Biochemist: The target is the small subunit of nitrite reductase [NAD(P)H] from Pseudomonadota.

Target sequence: MTEWKPICRVDDIPVLGSRRVARPQGLDVAIFRNDSGGVFALLDRCPHKGGPLSQGIVFGTHVACPMHNWTIGLCDGQAAAPDEGCTPKFAVKVEDGVVLLDAQELATVATDLTRPVAGPARRVSVA

Starting nanobody sequence: DVQLQASGGGSVQAGGSLRLSCVASQNLSDFNIMGWYRQVPGSQRERVALIFRQITDYAGSVEGRFTISRDNAKNSIYLQMNNLKPEDSAVYYCRAFDGQWYWGQGTQVTVSS

Structural biologist: All the structures and binding changes here are computed predictions, not measurements.

Biochemist: With each chain numbered sequentially, the first nanobody edit is F52P. Is it harmful or helpful to the complex?

Structural biologist: It is predicted to be very harmful. The binder's F52, in CDR2, rests against target F59, A64 and N69, and with proline the nanobody cannot be placed reliably. Proline removes the aromatic ring and constrains the backbone, and either could matter. The starting design remains the parent, the best so far and the basis for the next step.

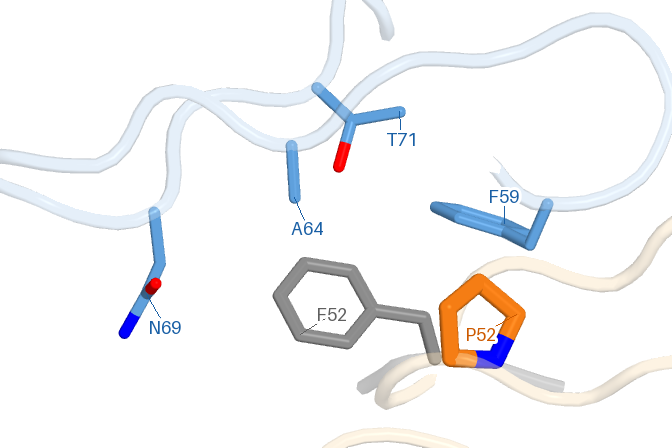
F52P laid onto the parent's pose, with the old side chain gray, the new one orange, and target F59, A64, N69 and T71 blue. In every panel, a dashed line is a polar contact in that particular model; a bond that most other predictions lack is treated as absent in the text.

Biochemist: Does I33V make the association less stable?

Structural biologist: No, the modelled association becomes more stable, and this becomes the parent. In CDR1, I33 touches target I57 and F59. Valine, one carbon smaller, keeps F59, while the binder's N32 takes up the contact with I57. The trim may let the loop settle better against these hydrophobic strand residues.

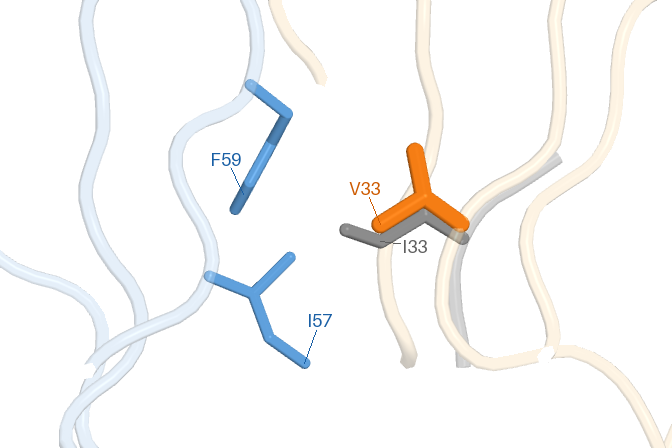
I33V beside target I57 and F59.

Biochemist: True or false: F52S with R53Q strengthens binding.

Structural biologist: False; predicted binding gets much weaker, so the parent stays. Both CDR2 residues originally meet target N69, and F52 also covers F59 and A64. The variant has no dependable binding mode. Losing the ring is a plausible cause, but this step cannot separate the edits.

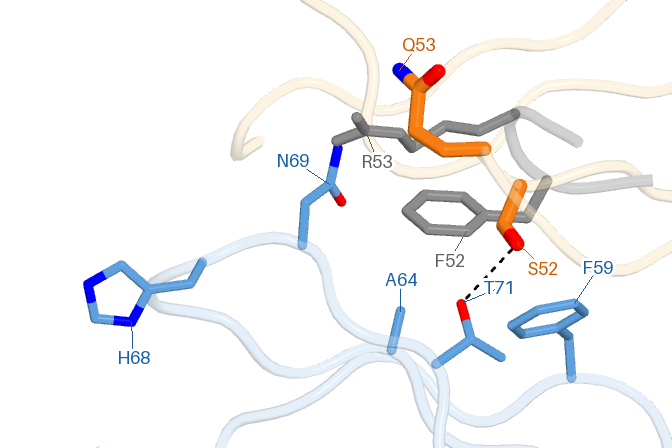
F52S and R53Q with target F59, A64, H68, N69 and T71.

Biochemist: Does D57N help or harm the complex?

Structural biologist: It harms the predicted complex severely. The binder's D57, in CDR2, lies against target F59, G60 and H62, and hydrogen-bonds to T61, its backbone, and H62. Asparagine leaves the placement uncertain. It is similar in size, but removes the charge and swaps an acceptor oxygen for a donor group, which probably upsets that network.

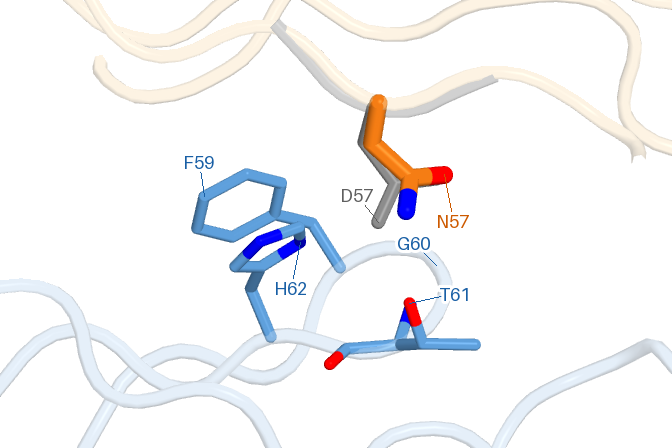
D57N laid onto the parent's pose, near target F59, G60, T61 and H62.

Biochemist: Do I55V and Q100T together destabilize the association?

Structural biologist: No, it is predicted to be more stable, and both edits carry forward. In CDR2, V55 keeps isoleucine's contacts with target T71 and A80, and its neighbour Q54 now reaches target P82. Position 100, in CDR3, makes no lasting contact before or after. A closer CDR2 fit could explain the gain, though neither edit is tested alone.

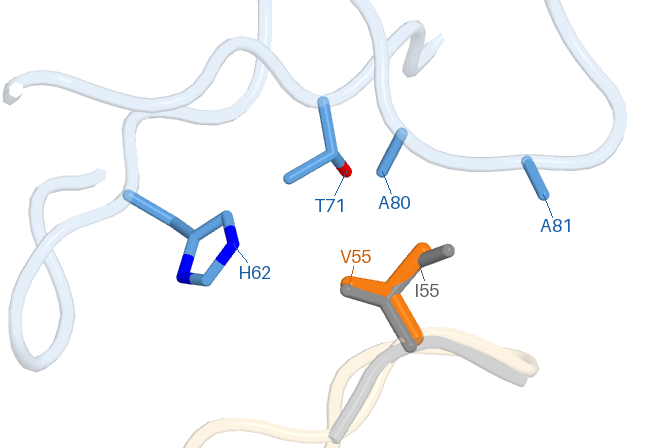
I55V among target H62, T71, A80 and A81.

Biochemist: True or false: M34V with F97E strengthens binding.

Structural biologist: True, computed binding improves, and both join the parent. Neither residue at CDR1 position 34 engages the target steadily, and in CDR3, E97 touches target I57 as phenylalanine does. The contacts don't explain this gain.

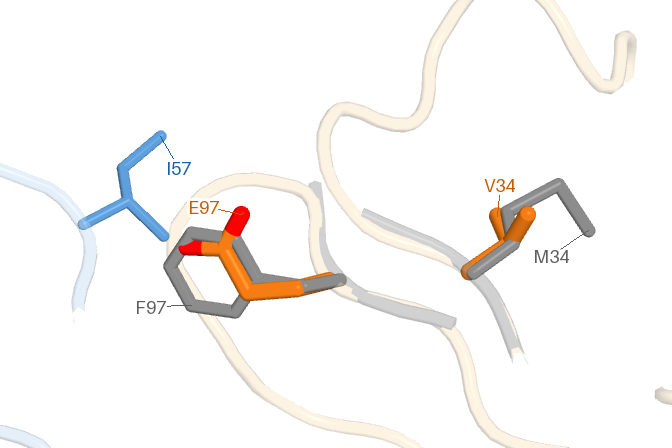
F97E and M34V, with target I57.

Biochemist: Is F52L with D57R harmful or helpful?

Structural biologist: Very harmful, by the prediction. No convincing pose emerges. Leucine is hydrophobic but lacks the flat ring that meets target F59, while arginine puts a long, positive side chain where aspartate bonds to target T61 and H62. Either could be responsible.

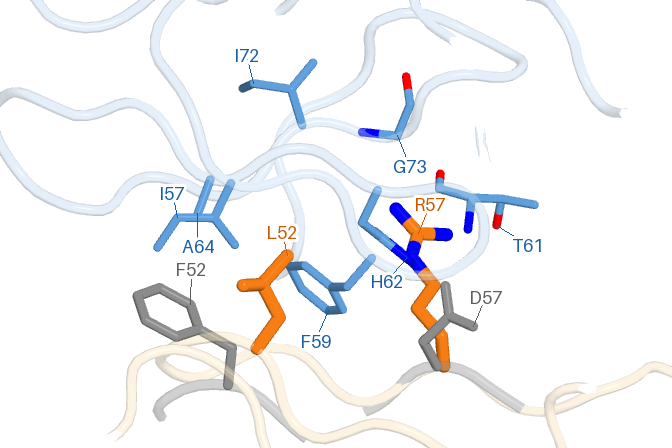
F52L and D57R laid onto the parent's pose, with target residues including F59, T61, H62 and A64.

Biochemist: Does F52S alone make the association less stable?

Structural biologist: Yes, far less stable in the model. The nanobody has no reliable placement, presumably because a small, polar serine cannot cover target F59, A64 and N69 as the ring does. That suggests F52S would suffice for the earlier loss alongside R53Q.

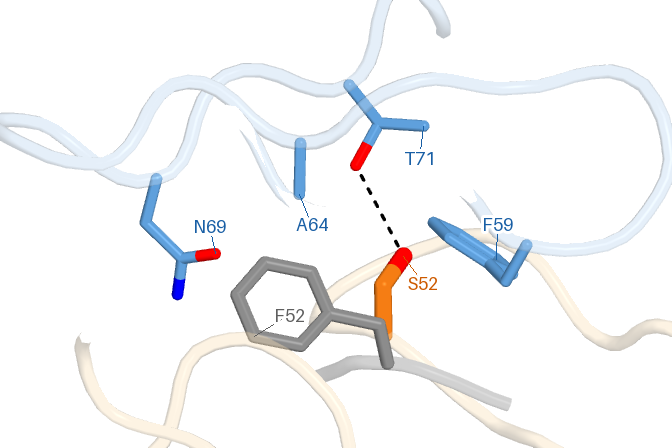
F52S facing target F59, A64, N69 and T71.

Biochemist: True or false: E97Q strengthens binding.

Structural biologist: False; predicted binding is essentially unchanged, and the parent keeps E97. Both side chains lean on target I57, so the negative charge appears unnecessary here.

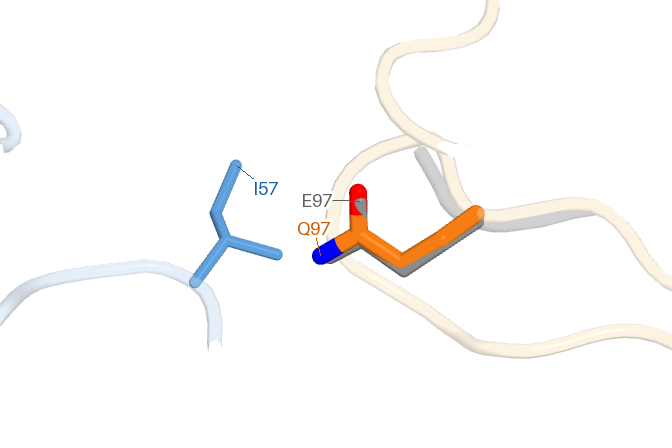
E97Q next to target I57.

Biochemist: Do Q54D and D57E together help or harm?

Structural biologist: They do great harm to predicted binding. D54 loses glutamine's contact with target P82. E57 retains the hydrogen bonds to target T61 and H62, but its packing shifts from F59 to T61. The extra carbon may fit poorly despite the preserved charge, though Q54D could also account for the drop.

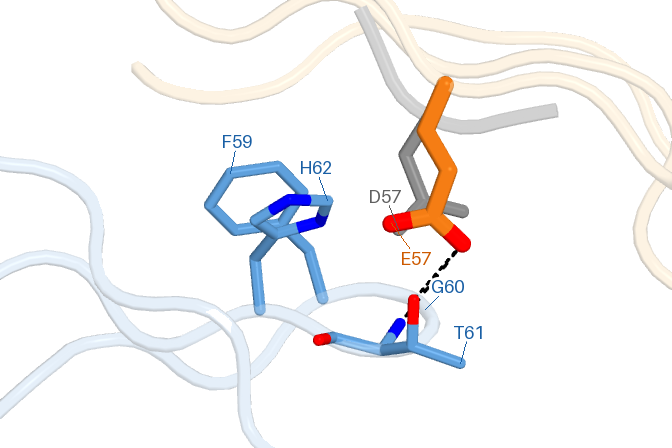
D57E with target F59, G60, T61 and H62.

Biochemist: Does R95D with E97D make the association less stable?

Structural biologist: Yes, the computed association is much less stable. In the parent's CDR3, R95 forms a salt bridge with target D35, and E97 meets target I57. The variant's pose is uncertain. Aspartate at 95 probably repels D35, and the shorter side chain at 97 may add to the cost.

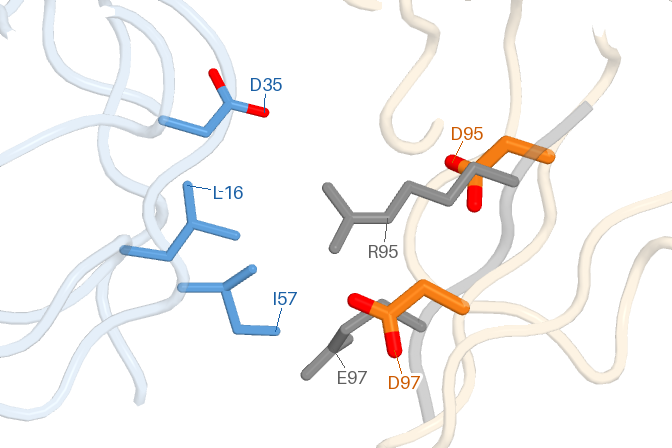
R95D and E97D with target L16, D35 and I57.

Biochemist: True or false: E97A with W101F strengthens binding.

Structural biologist: False; binding is expected to weaken. A97 no longer holds contact with target I57, while F101, also in CDR3, keeps tryptophan's contact with target L16. Elsewhere, binder V55 gains target F59 and binder Q54 loses target P82. The smaller side chains may bury less surface, but their effects cannot be separated.

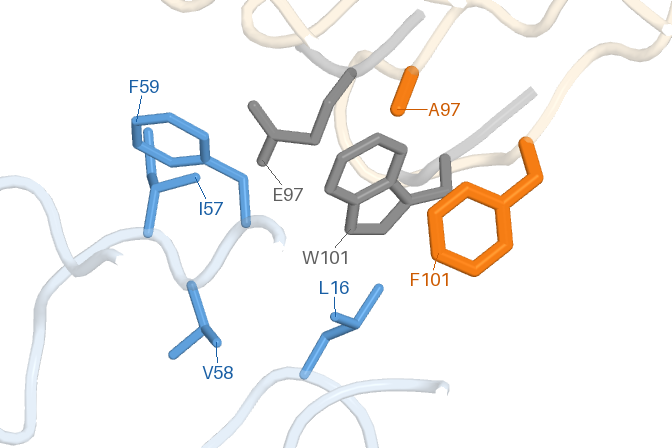
E97A and W101F with target L16, I57, V58 and F59.

Biochemist: Is T56S harmful or helpful?

Structural biologist: Neither; the prediction is roughly neutral, and T56 stays. Both residues only graze target H62 from CDR2, so threonine's extra methyl group seems to contribute little.

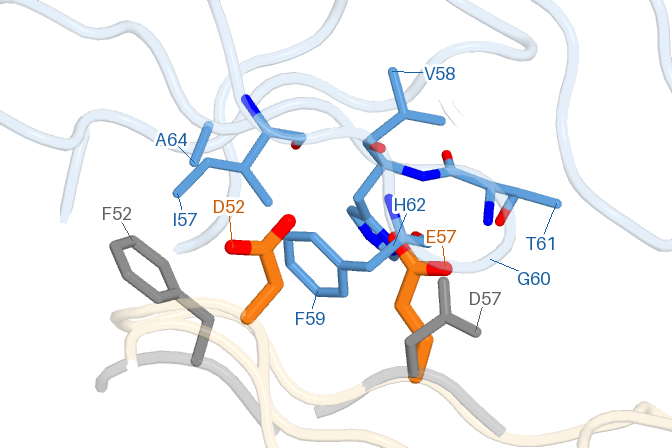
D57E and F52D laid onto the parent's pose.

Biochemist: Set T56S aside for a moment, since F52D with D57E comes before it. Does that pair make the association less stable?

Structural biologist: Yes, far less stable in the prediction, so the parent stays. No trustworthy pose remains. Aspartate at 52 would bring a charge to the nonpolar surface of target F59 and A64, and glutamate lengthens the side chain that bonds to target T61 and H62. Their shares of the loss are unknown.

Biochemist: And T56S, then, is made on that same parent?

Structural biologist: Yes, and it leaves predicted binding about where it is.

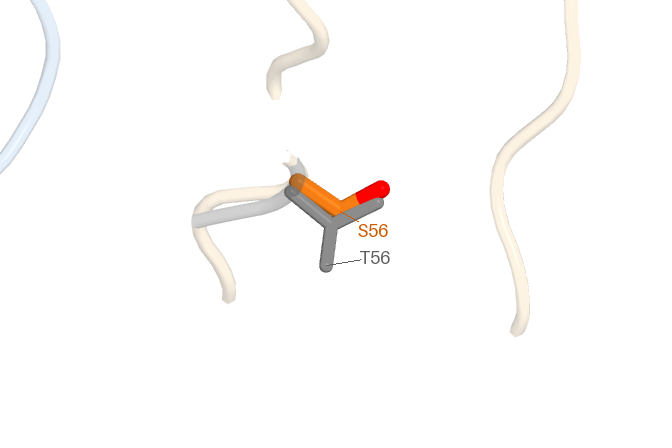
T56S, with no target residue close enough to be drawn.

Biochemist: True or false: R95A strengthens binding.

Structural biologist: False; modelled binding gets weaker. Alanine gives up the salt bridge to target D35 and makes no steady contact in its place. As a single edit, it supports a real contribution from that charge pair.

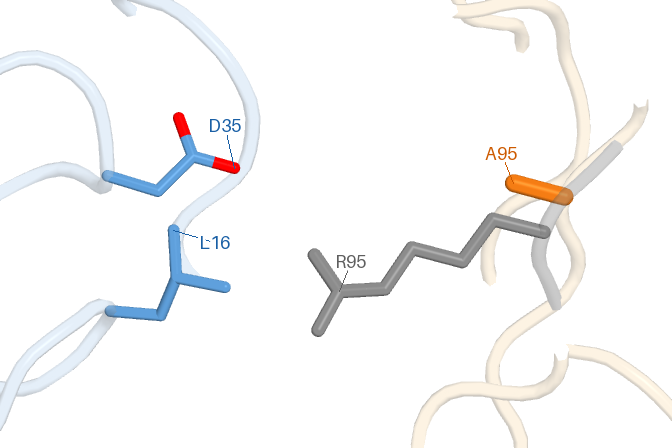
R95A near target L16 and D35.

Biochemist: Is L50G harmful or helpful?

Structural biologist: Neither; predicted binding is about the same, and the parent keeps L50. This CDR2 leucine sits against target F59, which glycine hardly reaches. Meanwhile, binder N32 and F52 gain target P66, and binder W101 gains target I57, perhaps offsetting the loss.

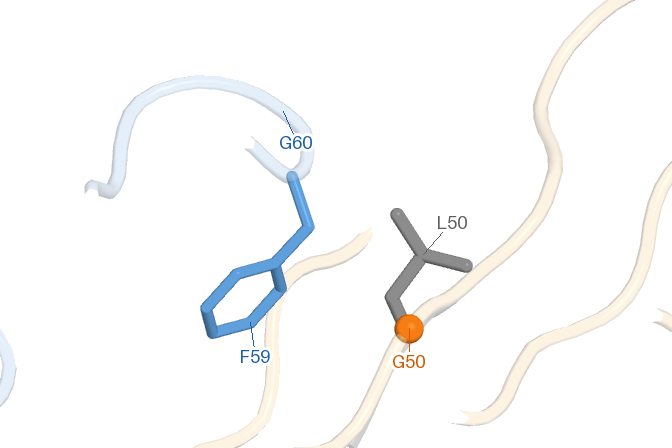
L50G beside target F59 and G60.

Biochemist: Which design is best overall?

Structural biologist: The one carrying I33V, M34V, I55V, F97E and Q100T. It is predicted to bind far better than the start, with a confidently modelled interface.

Final sequence: DVQLQASGGGSVQAGGSLRLSCVASQNLSDFNVVGWYRQVPGSQRERVALIFRQVTDYAGSVEGRFTISRDNAKNSIYLQMNNLKPEDSAVYYCRAEDGTWYWGQGTQVTVSS

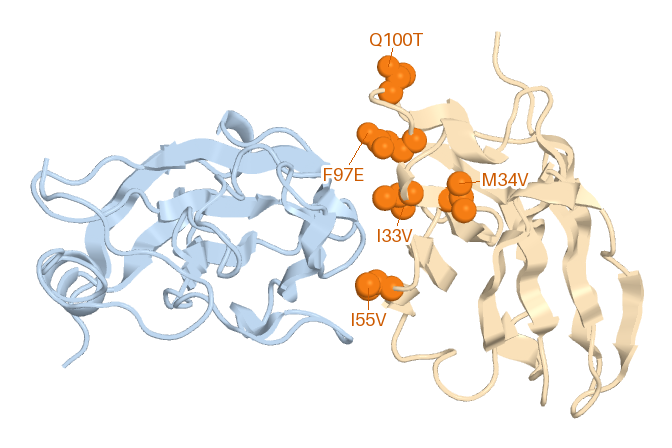
The final complex, with the target pale blue, the binder pale orange, and side chains that differ from the start as orange spheres.

Biochemist: What does this target want from a binder?

Structural biologist: The predictions favor phenylalanine at binder position 52 against target F59, A64 and N69, aspartate at 57 bonding to target T61 and H62, and arginine at 95 pairing with target D35. Around these, the best design has valine at 33 and 55, tryptophan at 101 on target L16, and glutamate at 97 on target I57, where glutamine serves about as well. Positions 50 and 56 tolerate smaller residues. The predictions argue against removing the ring at 52 or the positive charge at 95, and against replacing the binder's D57, even with something as similar as asparagine.